# Shaping a minibinder for a pyridoxamine 5'-phosphate oxidase domain protein

The target is a pyridoxamine 5'-phosphate oxidase N-terminal domain-containing protein from Arcobacteraceae.

Its sequence, possibly a single domain: MTKDLNEFLKDFKSVNISTLDEKGNPFSSYAPFIKIEDKYYVYISDMAKHTSNLKRKDICSLFFAEDESTCSNIFARKRAMVQCNVKKIEQDSQNEESKLSAFKVKFGDKMIDMLKGMQDFHVFEFTPFYGEAVFGFGKAYNLGGDDFSQFVNRPSTNNSSGHGHGSK

The starting 64-residue minibinder: MDEKKILELKGQYARAIVQGKLEKAEKEWSSYPEDVIEEGKRRLREFIADDPEFLEALRDLINN

Folding the sequences together gives this model.
């Protein structure tokens, strides 16, 4: 059984991102990411629409799902979601350098140095404020605790013994 | 030679290639010293030789 979100995410290199476009419609995209404590970071280009979406509206949702090829029952696919507040890290700051050093550990120096040279890449910091994880039938959790990564049982909002996900 | 400018041109050259806007980008660079432009291009060629899938990965990265 997966102990916490960090164990689930240990082999993930990228994340699916939901942002809001200029008209307020949902926009789906993806990026390589790192996780440090409770926070997630991406390094994304001004050429990509999700970058302008995040500059305009400082909220997003991050979604992780196990590969379909390793999933024995697609209706019970293991997955996690976090809703986050967004902050852009100032370019050429000490904070940016710290995060780029962490990106280099995960993705290699050569790629990250190239992206920085383009000068239109930005580090965005995502701070979760709500999260859910599902690891099969009857195993649905909220996220909380240390590093916003601990599985917390959900309170039910109806009289079923089933899954009372995210209601009041 | 301005090392920072060379590295910027290297990255911007890669971006221009994947966007199909090389001619436009080269017009924008025409005021830069020729040796800086040539060195930036040379470094990109060297980088690609060392990582032949890079331009395709970059193209994928900048498309949402």
């Amino acid at each position: 059984m997966t102990k916490d979100l960090n164990e689930f995410l240990k082999d993930f290199k990228s994340v699916n991102i939901s942002t809001l476009d200029e008209k307020g419609n949902p926009f789906s995209s993806y990026a390589p990411f790192i996780k440090i404590e409770d926070k997630y970071y991406v390094y994304i280009s001004d050429m990509a629409k999700h970058t302008s979406n995040l500059k305009r509206k400082d909220i997003c949702s991050l979604f992780f799902a196990e590969d379909e090829s390793t999933c024995s029952n697609i209706f019970a696919r293991k997955r996690a979601m976090v809703q986050c507040n967004v902050k852009k890290i100032e370019q050429d700051s000490q904070n940016e350098e710290s995060k780029l050093s962490a990106f280099k550990v995960k993705f290699g120096d050569k790629m990250i140095d190239m992206l920085k040279g383009m000068q239109d890449f930005h580090v965005f910091e995502f701070t979760p404020f709500y999260g859910e994880a599902v690891f099969g039938f009857g195993k649905a959790y909220n996220l909380g605790g240390d590093d916003f990564s601990q599985f917390v049982n959900r309170p039910s909002t109806n009289n079923s013994s089933g899954h009372g996900h995210g209601s009041k | 030679m301005d090392e920072k400018k060379i590295l910027e041109l290297k990255g911007q050259y890669a971006r221009a290639i994947v966007q199909g806007k090389l001619e436009k980008a080269e017009k924008e660079w025409s005021s830069y010293p020729e040796d800086v432009i040539e060195e930036g291009k040379r470094r990109l060629r060297e980088f690609i030789a060392d990582d032949p899938e890079f331009l395709e990965a970059l193209r994928d990265l900048i498309n949402n």

The target's site includes a helical stretch carrying Lys110, Met111, Met114, Leu115 and Met118, followed by Gln119, Asp120 and Phe121, along with residues around Tyr30 and Met47.

All structures and outcomes here are computed predictions, and none has been tested by experiment. Each mutant is made from, and compared with, the current lead, meaning the best design so far.

## Asp51Phe

Q: The starting binder has no reliable placement on the target. What happens when its loop residue Asp51 becomes phenylalanine?

A: The mutant comes out ahead in the prediction and becomes the current lead. Phe51 rests against target Met111, probably offering that nonpolar side chain a better partner than a carboxylate.

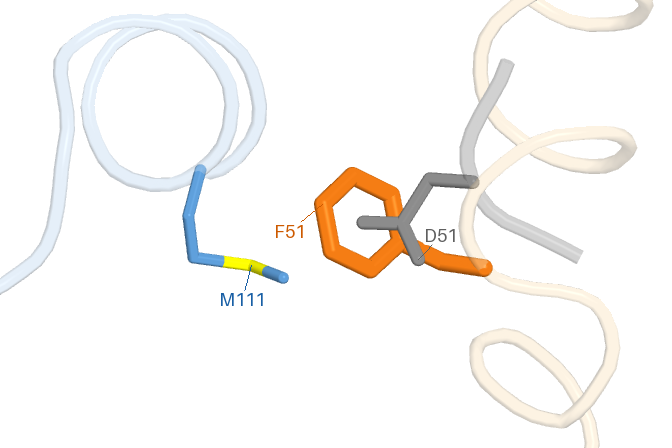
Asp51Phe beside target Met111, with the old side chain gray, the new one orange and the target blue. In every panel, a dashed line is a polar contact in that particular model; the text counts only contacts that most of the models share.

## Arg15Tyr/Asn64Gln

Q: Binder Arg15, in helix 1, hydrogen-bonds to the backbone of target Met118 and contacts Asp120, while terminal Asn64 grazes target Lys49. How do tyrosine and glutamine compare?

A: They are expected to reduce affinity, and the lead stays. The mutant cannot be placed reliably, so its contacts offer no explanation.

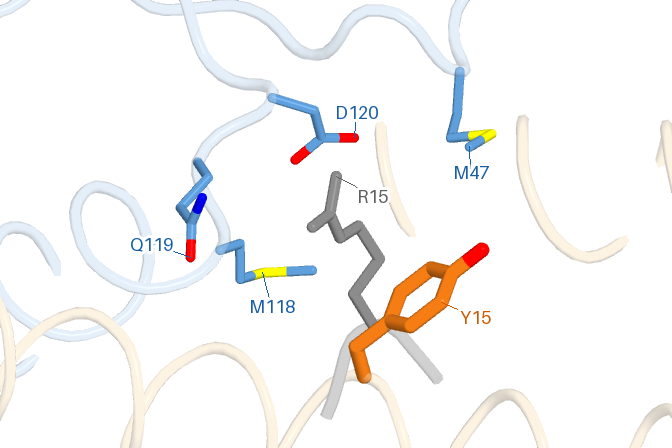
Arg15Tyr near target Met47, Met118, Gln119 and Asp120.

## Gln19Ile/Phe51Tyr

Q: Gln19, in binder helix 1, touches target Met47, and Phe51 touches target Met111. What if they become isoleucine and tyrosine?

A: By the model, this mutant is far less likely to bind, and it is dropped. No dependable pose emerges. A hydroxyl beside target Met111 may be costly, though Gln19Ile could also be responsible.

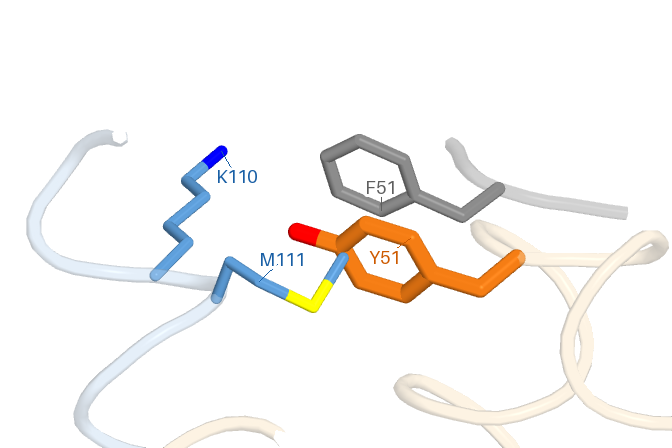
Phe51Tyr laid onto the earlier design's pose, near target Lys110 and Met111.

## Leu7Asn/Leu61Met

Q: Binder Leu7, in helix 1, just brushes target Gly117, as Leu61, in helix 4, does target Ala48. What do asparagine and methionine bring?

A: The pair is expected to enhance affinity and is carried forward. Asn7 hydrogen-bonds to the backbone of target Asp113, Met61 settles against target Ala48, and binder Glu8 now meets target Gln119. Firming up marginal contacts probably helps, but neither edit can be credited alone.

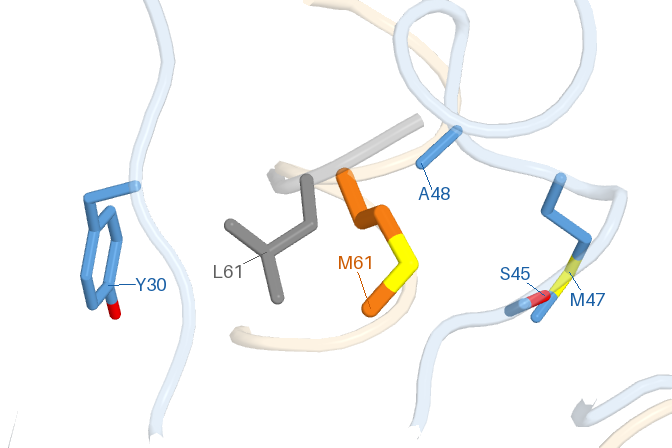
Leu61Met with target Tyr30, Ser45, Met47 and Ala48.

## Arg15Tyr/Phe54Tyr

Q: Binder Arg15 now adds a salt bridge with target Asp120 to its Met118 contact. Phe54, in binder helix 4, lies against target Met111, Met114 and Leu115. Suppose both become tyrosine?

A: The mutant falls far behind in the prediction and is set aside. It has no settled pose, possibly because the hydroxyl at position 54 enters a nonpolar patch without a hydrogen-bond partner.

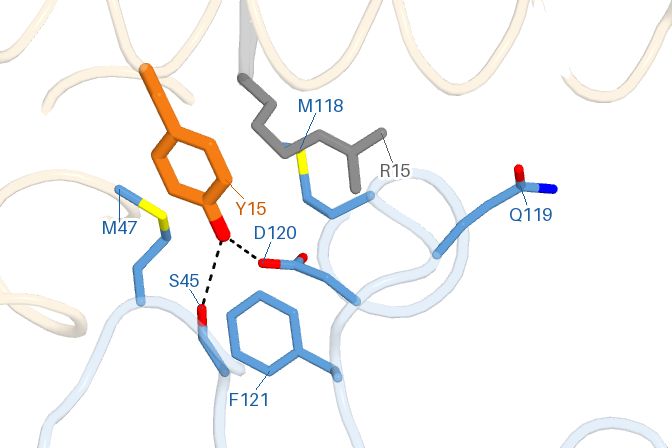
Arg15Tyr among target Ser45, Met47, Met118 and Asp120.

## Phe51Ile

Q: The binder's Phe51 loop leans on target Met111. How does isoleucine, also hydrophobic, fare there?

A: It is far inferior by the score, so phenylalanine stays. This single edit leaves the binder without a reliable placement. Hydrophobicity alone seems insufficient, and a flat ring may reach the methionine better than a short, branched chain.

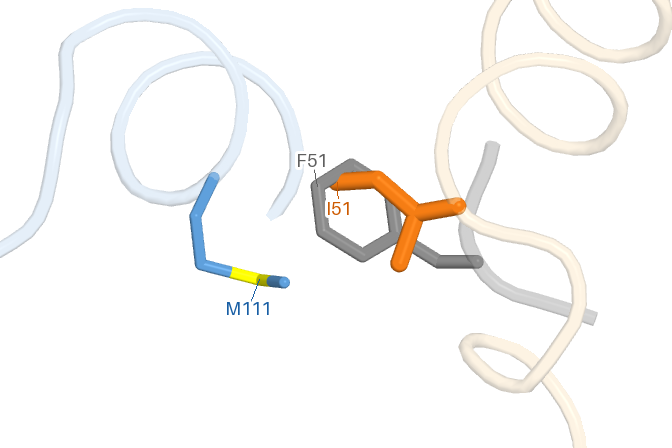
Phe51Ile next to target Met111.

## Gly11Asp/Gln12Arg

Q: In binder helix 1, Gly11 skims target Met114, Gly117 and Met118, and Gln12 hydrogen-bonds to target Gln119. What follows from aspartate and arginine here?

A: Predicted affinity drops sharply, and neither is kept. The pose becomes uncertain. Aspartate may bring charge too near the methionines, or arginine may forfeit the hydrogen bond.

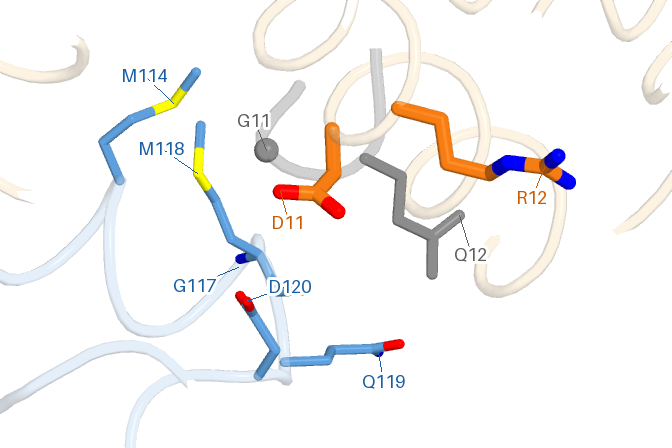
Gly11Asp/Gln12Arg facing target Met114, Gly117, Met118 and Gln119.

## Gly11Phe/Phe54Met

Q: Binder Gly11, lightly touching the target helix, gains a ring, while Phe54, against target Met111, Met114 and Leu115, becomes methionine. How does the exchange go?

A: The model finds binding far less likely, so the lead holds. No trustworthy pose remains. Bulk at position 11 might shift the helix, and flexible methionine might fill Phe54's place poorly.

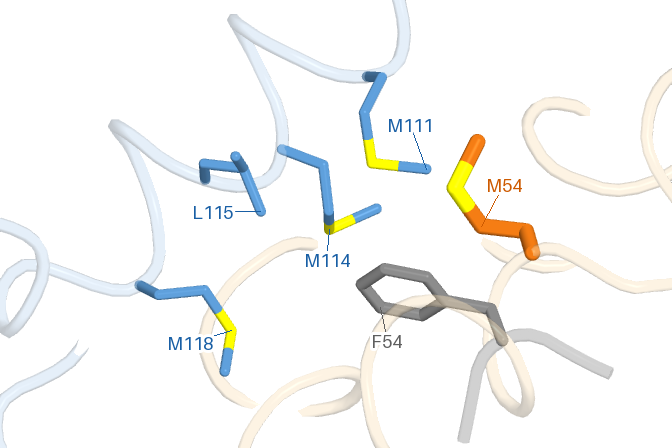
Phe54Met with target Met111, Met114, Leu115 and Met118.

## Lys10Ile/Phe47Trp

Q: Binder Lys10, in helix 1, contacts target Met114, and Phe47, in helix 3, covers target Lys110, Met111 and Met114. What about isoleucine and tryptophan?

A: This pair comes out far behind in the prediction and is discarded. Its placement is unreliable. Tryptophan may be too large, or isoleucine's branching may suit the helix poorly.

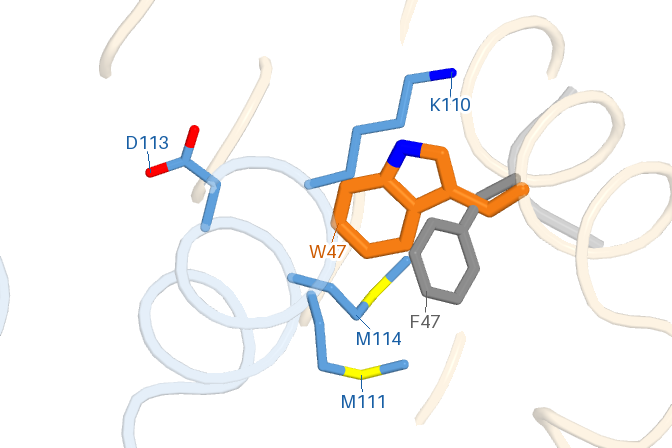
Phe47Trp laid onto the earlier design's pose, beside target Lys110, Met111, Asp113 and Met114.

## Arg15Tyr/Asn64Gln

Q: These edits return on a lead that now carries Asn7 and Met61. Binder Arg15 engages target Met118 and Asp120, and Asn64 grazes target Phe27. What is the result?

A: The mutant is superior by the score and becomes the current lead. Tyr15 hydrogen-bonds to target Ser45 and Asp120 and lies against Met47 and Met118. Gln64 nestles against target Ser29, Tyr30 and His50, hydrogen-bonding to the Tyr30 backbone and, through its own backbone, to that of His50.

These gains apparently outweigh the lost hydrogen bonds of binder Asn7 and Gln12 and the lost packing of Gln19. The same pair fell behind earlier, so its value depends on the surrounding sequence.

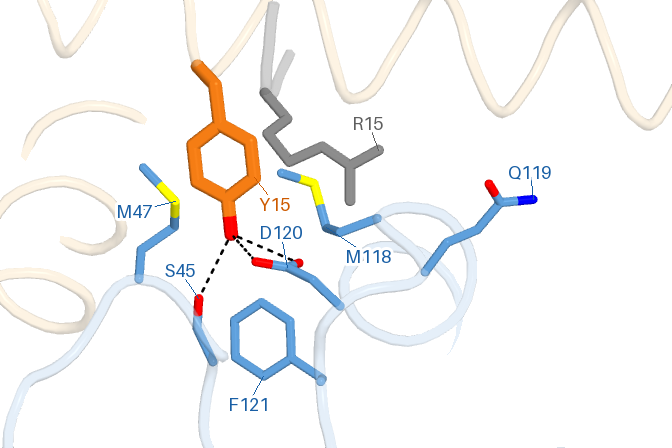
Arg15Tyr with target Ser45, Met47, Met118 and Asp120.

## Asn7Phe/Phe47Tyr

Q: Binder Asn7 now only brushes target Gly117, while Phe47 still covers target Lys110, Met111 and Met114. What if they become phenylalanine and tyrosine?

A: The edits are expected to reduce affinity greatly and are dropped. No dependable pose is found. Both mutants that enlarge Phe47 have fared badly, which suggests a snug fit, although each carries another edit.

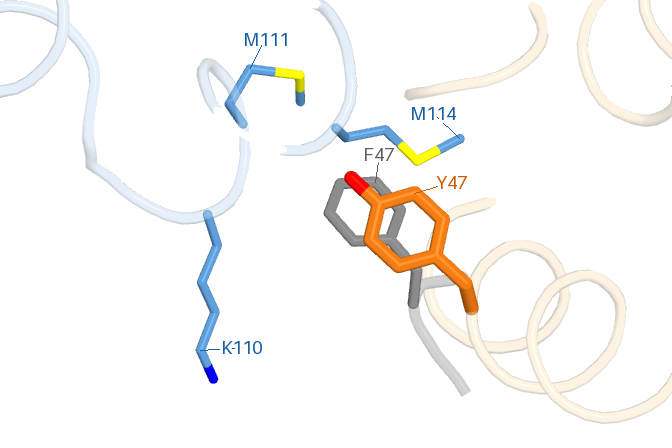
Phe47Tyr laid onto the earlier design's pose, near target Lys110, Met111 and Met114.

## Phe54Thr/Ile62Tyr

Q: In binder helix 4, Phe54 meets target Met111, Met114 and Leu115, and Ile62 meets target Met47. What comes of shrinking one to threonine and enlarging the other to tyrosine?

A: The result is far inferior by the score, leaving the lead unchanged. Tyr62 contacts target Ser45, Met47 and Phe121 and hydrogen-bonds to Asp120, but Thr54 scarcely reaches target Met114. Binder Tyr15 loses its hydrogen bonds, and Phe51 its packing. Threonine probably leaves a gap, while Tyr62 may compete with Tyr15.

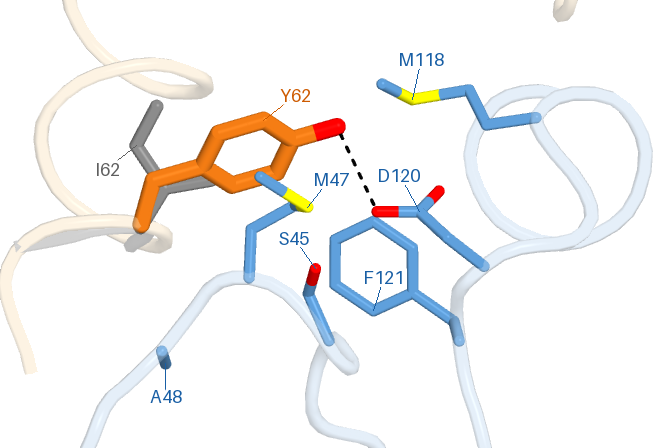
Ile62Tyr among target Ser45, Met47, Asp120 and Phe121.

## Lys10Leu

Q: Binder Lys10 lies along target Met114. Does leucine make a difference?

A: It is expected to enhance affinity and joins the lead. Leu10 keeps the Met114 contact, and binder Leu58 gains one with target Phe121. An uncharged, helix-friendly side chain plausibly suits the methionine better.

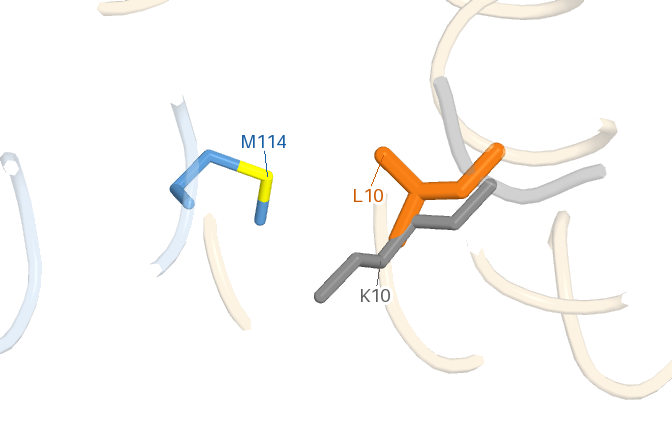
Lys10Leu beside target Met114.

## Lys5Glu

Q: Lys5, in binder helix 1, has no consistent contact with the target. What does reversing its charge do?

A: The prediction is about level, and the lead stays. Glu5 also lacks a steady partner, which probably explains the indifference.

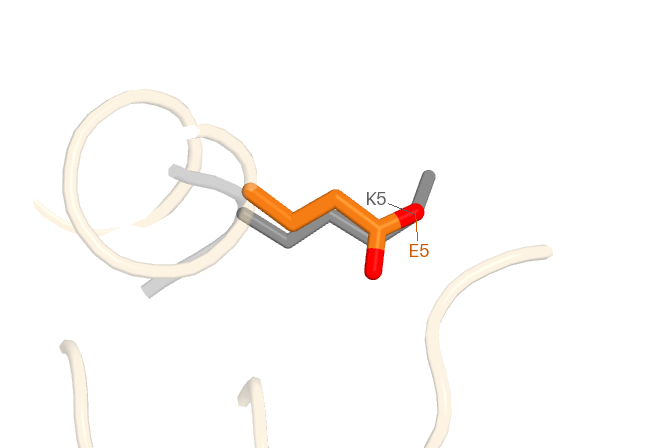
Lys5Glu, with no target residue close enough to draw.

## Leu10Glu

Q: Binder Leu10 sits against target Met114. How does glutamate compare?

A: By the model it makes binding less likely, so leucine remains. Glu10 still touches Met114, but other contacts shift. Binder Asn7 trades target Gly117 for a backbone hydrogen bond at Asp113, and binder Phe54 and Met61 gain packing. Meanwhile Leu58 leaves target Phe121, and Gln64 loses its bond to target Tyr30. With lysine and glutamate both trailing leucine, this position appears to prefer a nonpolar side chain.

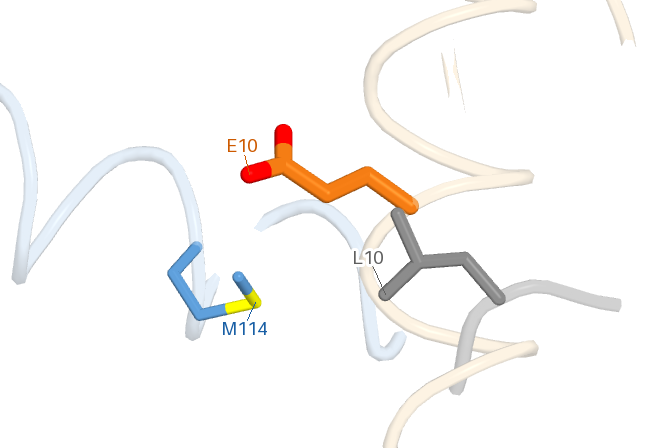
Leu10Glu beside target Met114.

## Gly11Tyr/Tyr15Leu

Q: Binder Gly11 grazes target Met118, and Tyr15 hydrogen-bonds to target Ser45 and Asp120. What happens with tyrosine at 11 and leucine at 15?

A: The mutant comes out behind in the prediction and is not kept. Tyr11 lies on target Met114, Gly117 and Met118, so a ring can fit here. Leu15 still touches target Met47 and Met118 but lacks tyrosine's hydrogen bonds, a loss that may outweigh the added packing.

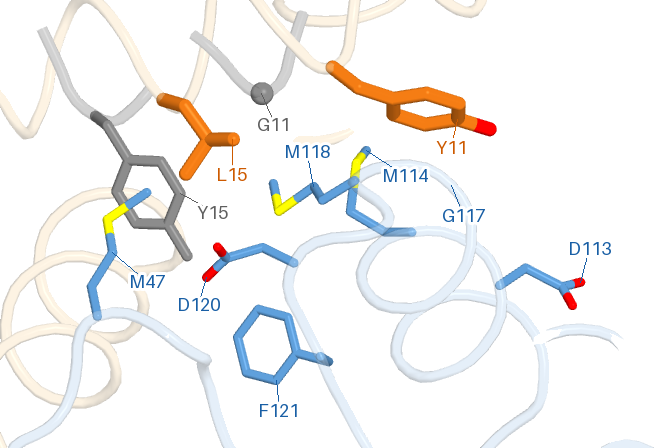
Gly11Tyr/Tyr15Leu with target Met47, Met114, Gly117, Met118 and Asp120.

## Lys4Tyr/Leu58Glu

Q: Binder Lys4, in helix 1, touches target Gln119, and Leu58, in helix 4, touches target Met118 and Phe121. How do tyrosine and glutamate fare?

A: A large loss of affinity is predicted, and the lead stands. The mutant has no reliable pose. Burying a charge at position 58 is a plausible cause, though Lys4Tyr may contribute.

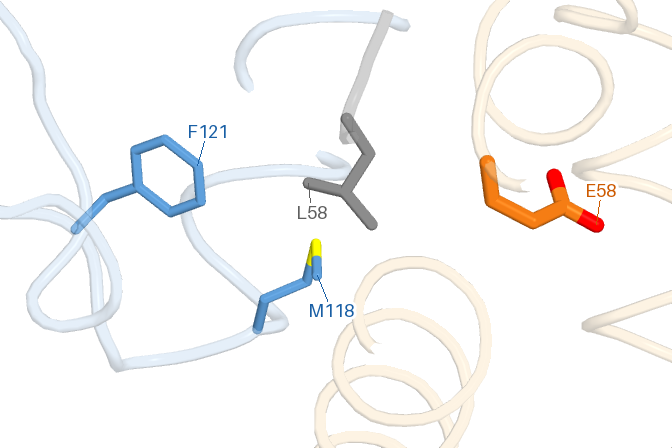
Leu58Glu laid onto the earlier design's pose, near target Met118 and Phe121.

## Lys5Glu/Leu9Phe

Q: Neither Lys5 nor Leu9, in binder helix 1, keeps a steady hold on the target. What if they become glutamate and phenylalanine?

A: The mutant is more likely to bind, by the model, and becomes the current lead. Neither new residue consistently touches the target, so the contacts do not explain the gain. Lys5Glu alone changes little, which points to Leu9Phe or to the combination.

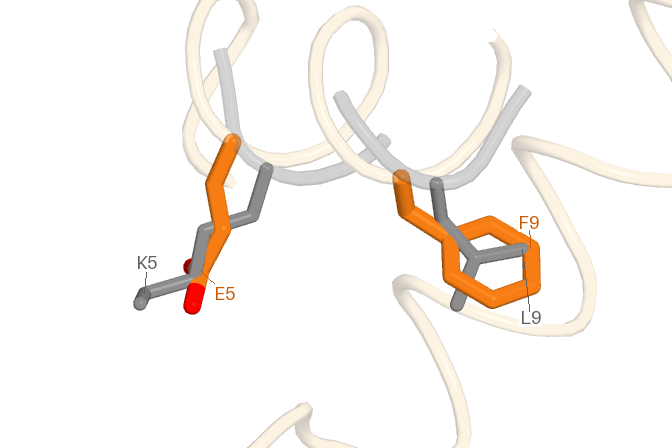
Lys5Glu/Leu9Phe, with no target residue close enough to draw.

## The resulting design and what this target wants

The best design carries Lys5Glu/Leu7Asn/Leu9Phe/Lys10Leu/Arg15Tyr/Asp51Phe/Leu61Met/Asn64Gln. It is far superior to the start by the score, and its interface is predicted with confidence.

Its sequence: MDEKEINEFLGQYAYAIVQGKLEKAEKEWSSYPEDVIEEGKRRLREFIADFPEFLEALRDMINQ

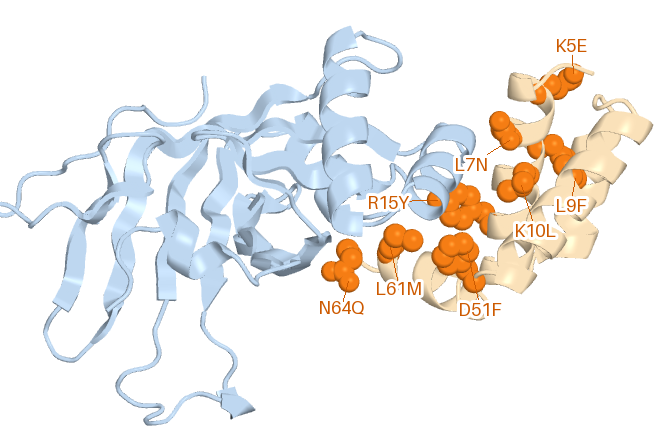
The whole final complex, with the target pale blue, the binder pale orange and side chains that differ from the start as orange spheres.

The predictions favor a hydrophobic face against the target's methionine-rich helical stretch. Binder Phe47, Phe51 and Phe54 gather around target Met111, with Leu10 against target Met114 and Asp50 forming a salt bridge to target Lys110. Nonpolar side chains at binder positions 58, 61 and 62 extend this face over target Met118, Phe121 and Met47.

They also favor hydrogen bonds beside that face, from Tyr15 to target Ser45 and Asp120, and from Gln64 to the target backbone at Tyr30 and His50. This pair helps only once binder Asn7 and Met61 are present.

The clearest things to avoid, by the model, are charge at binder position 10 and isoleucine at 51. Paired edits argue more tentatively against replacing Gly11 or Phe54, enlarging Phe47, adding a hydroxyl to Phe51 or putting a charge at 58.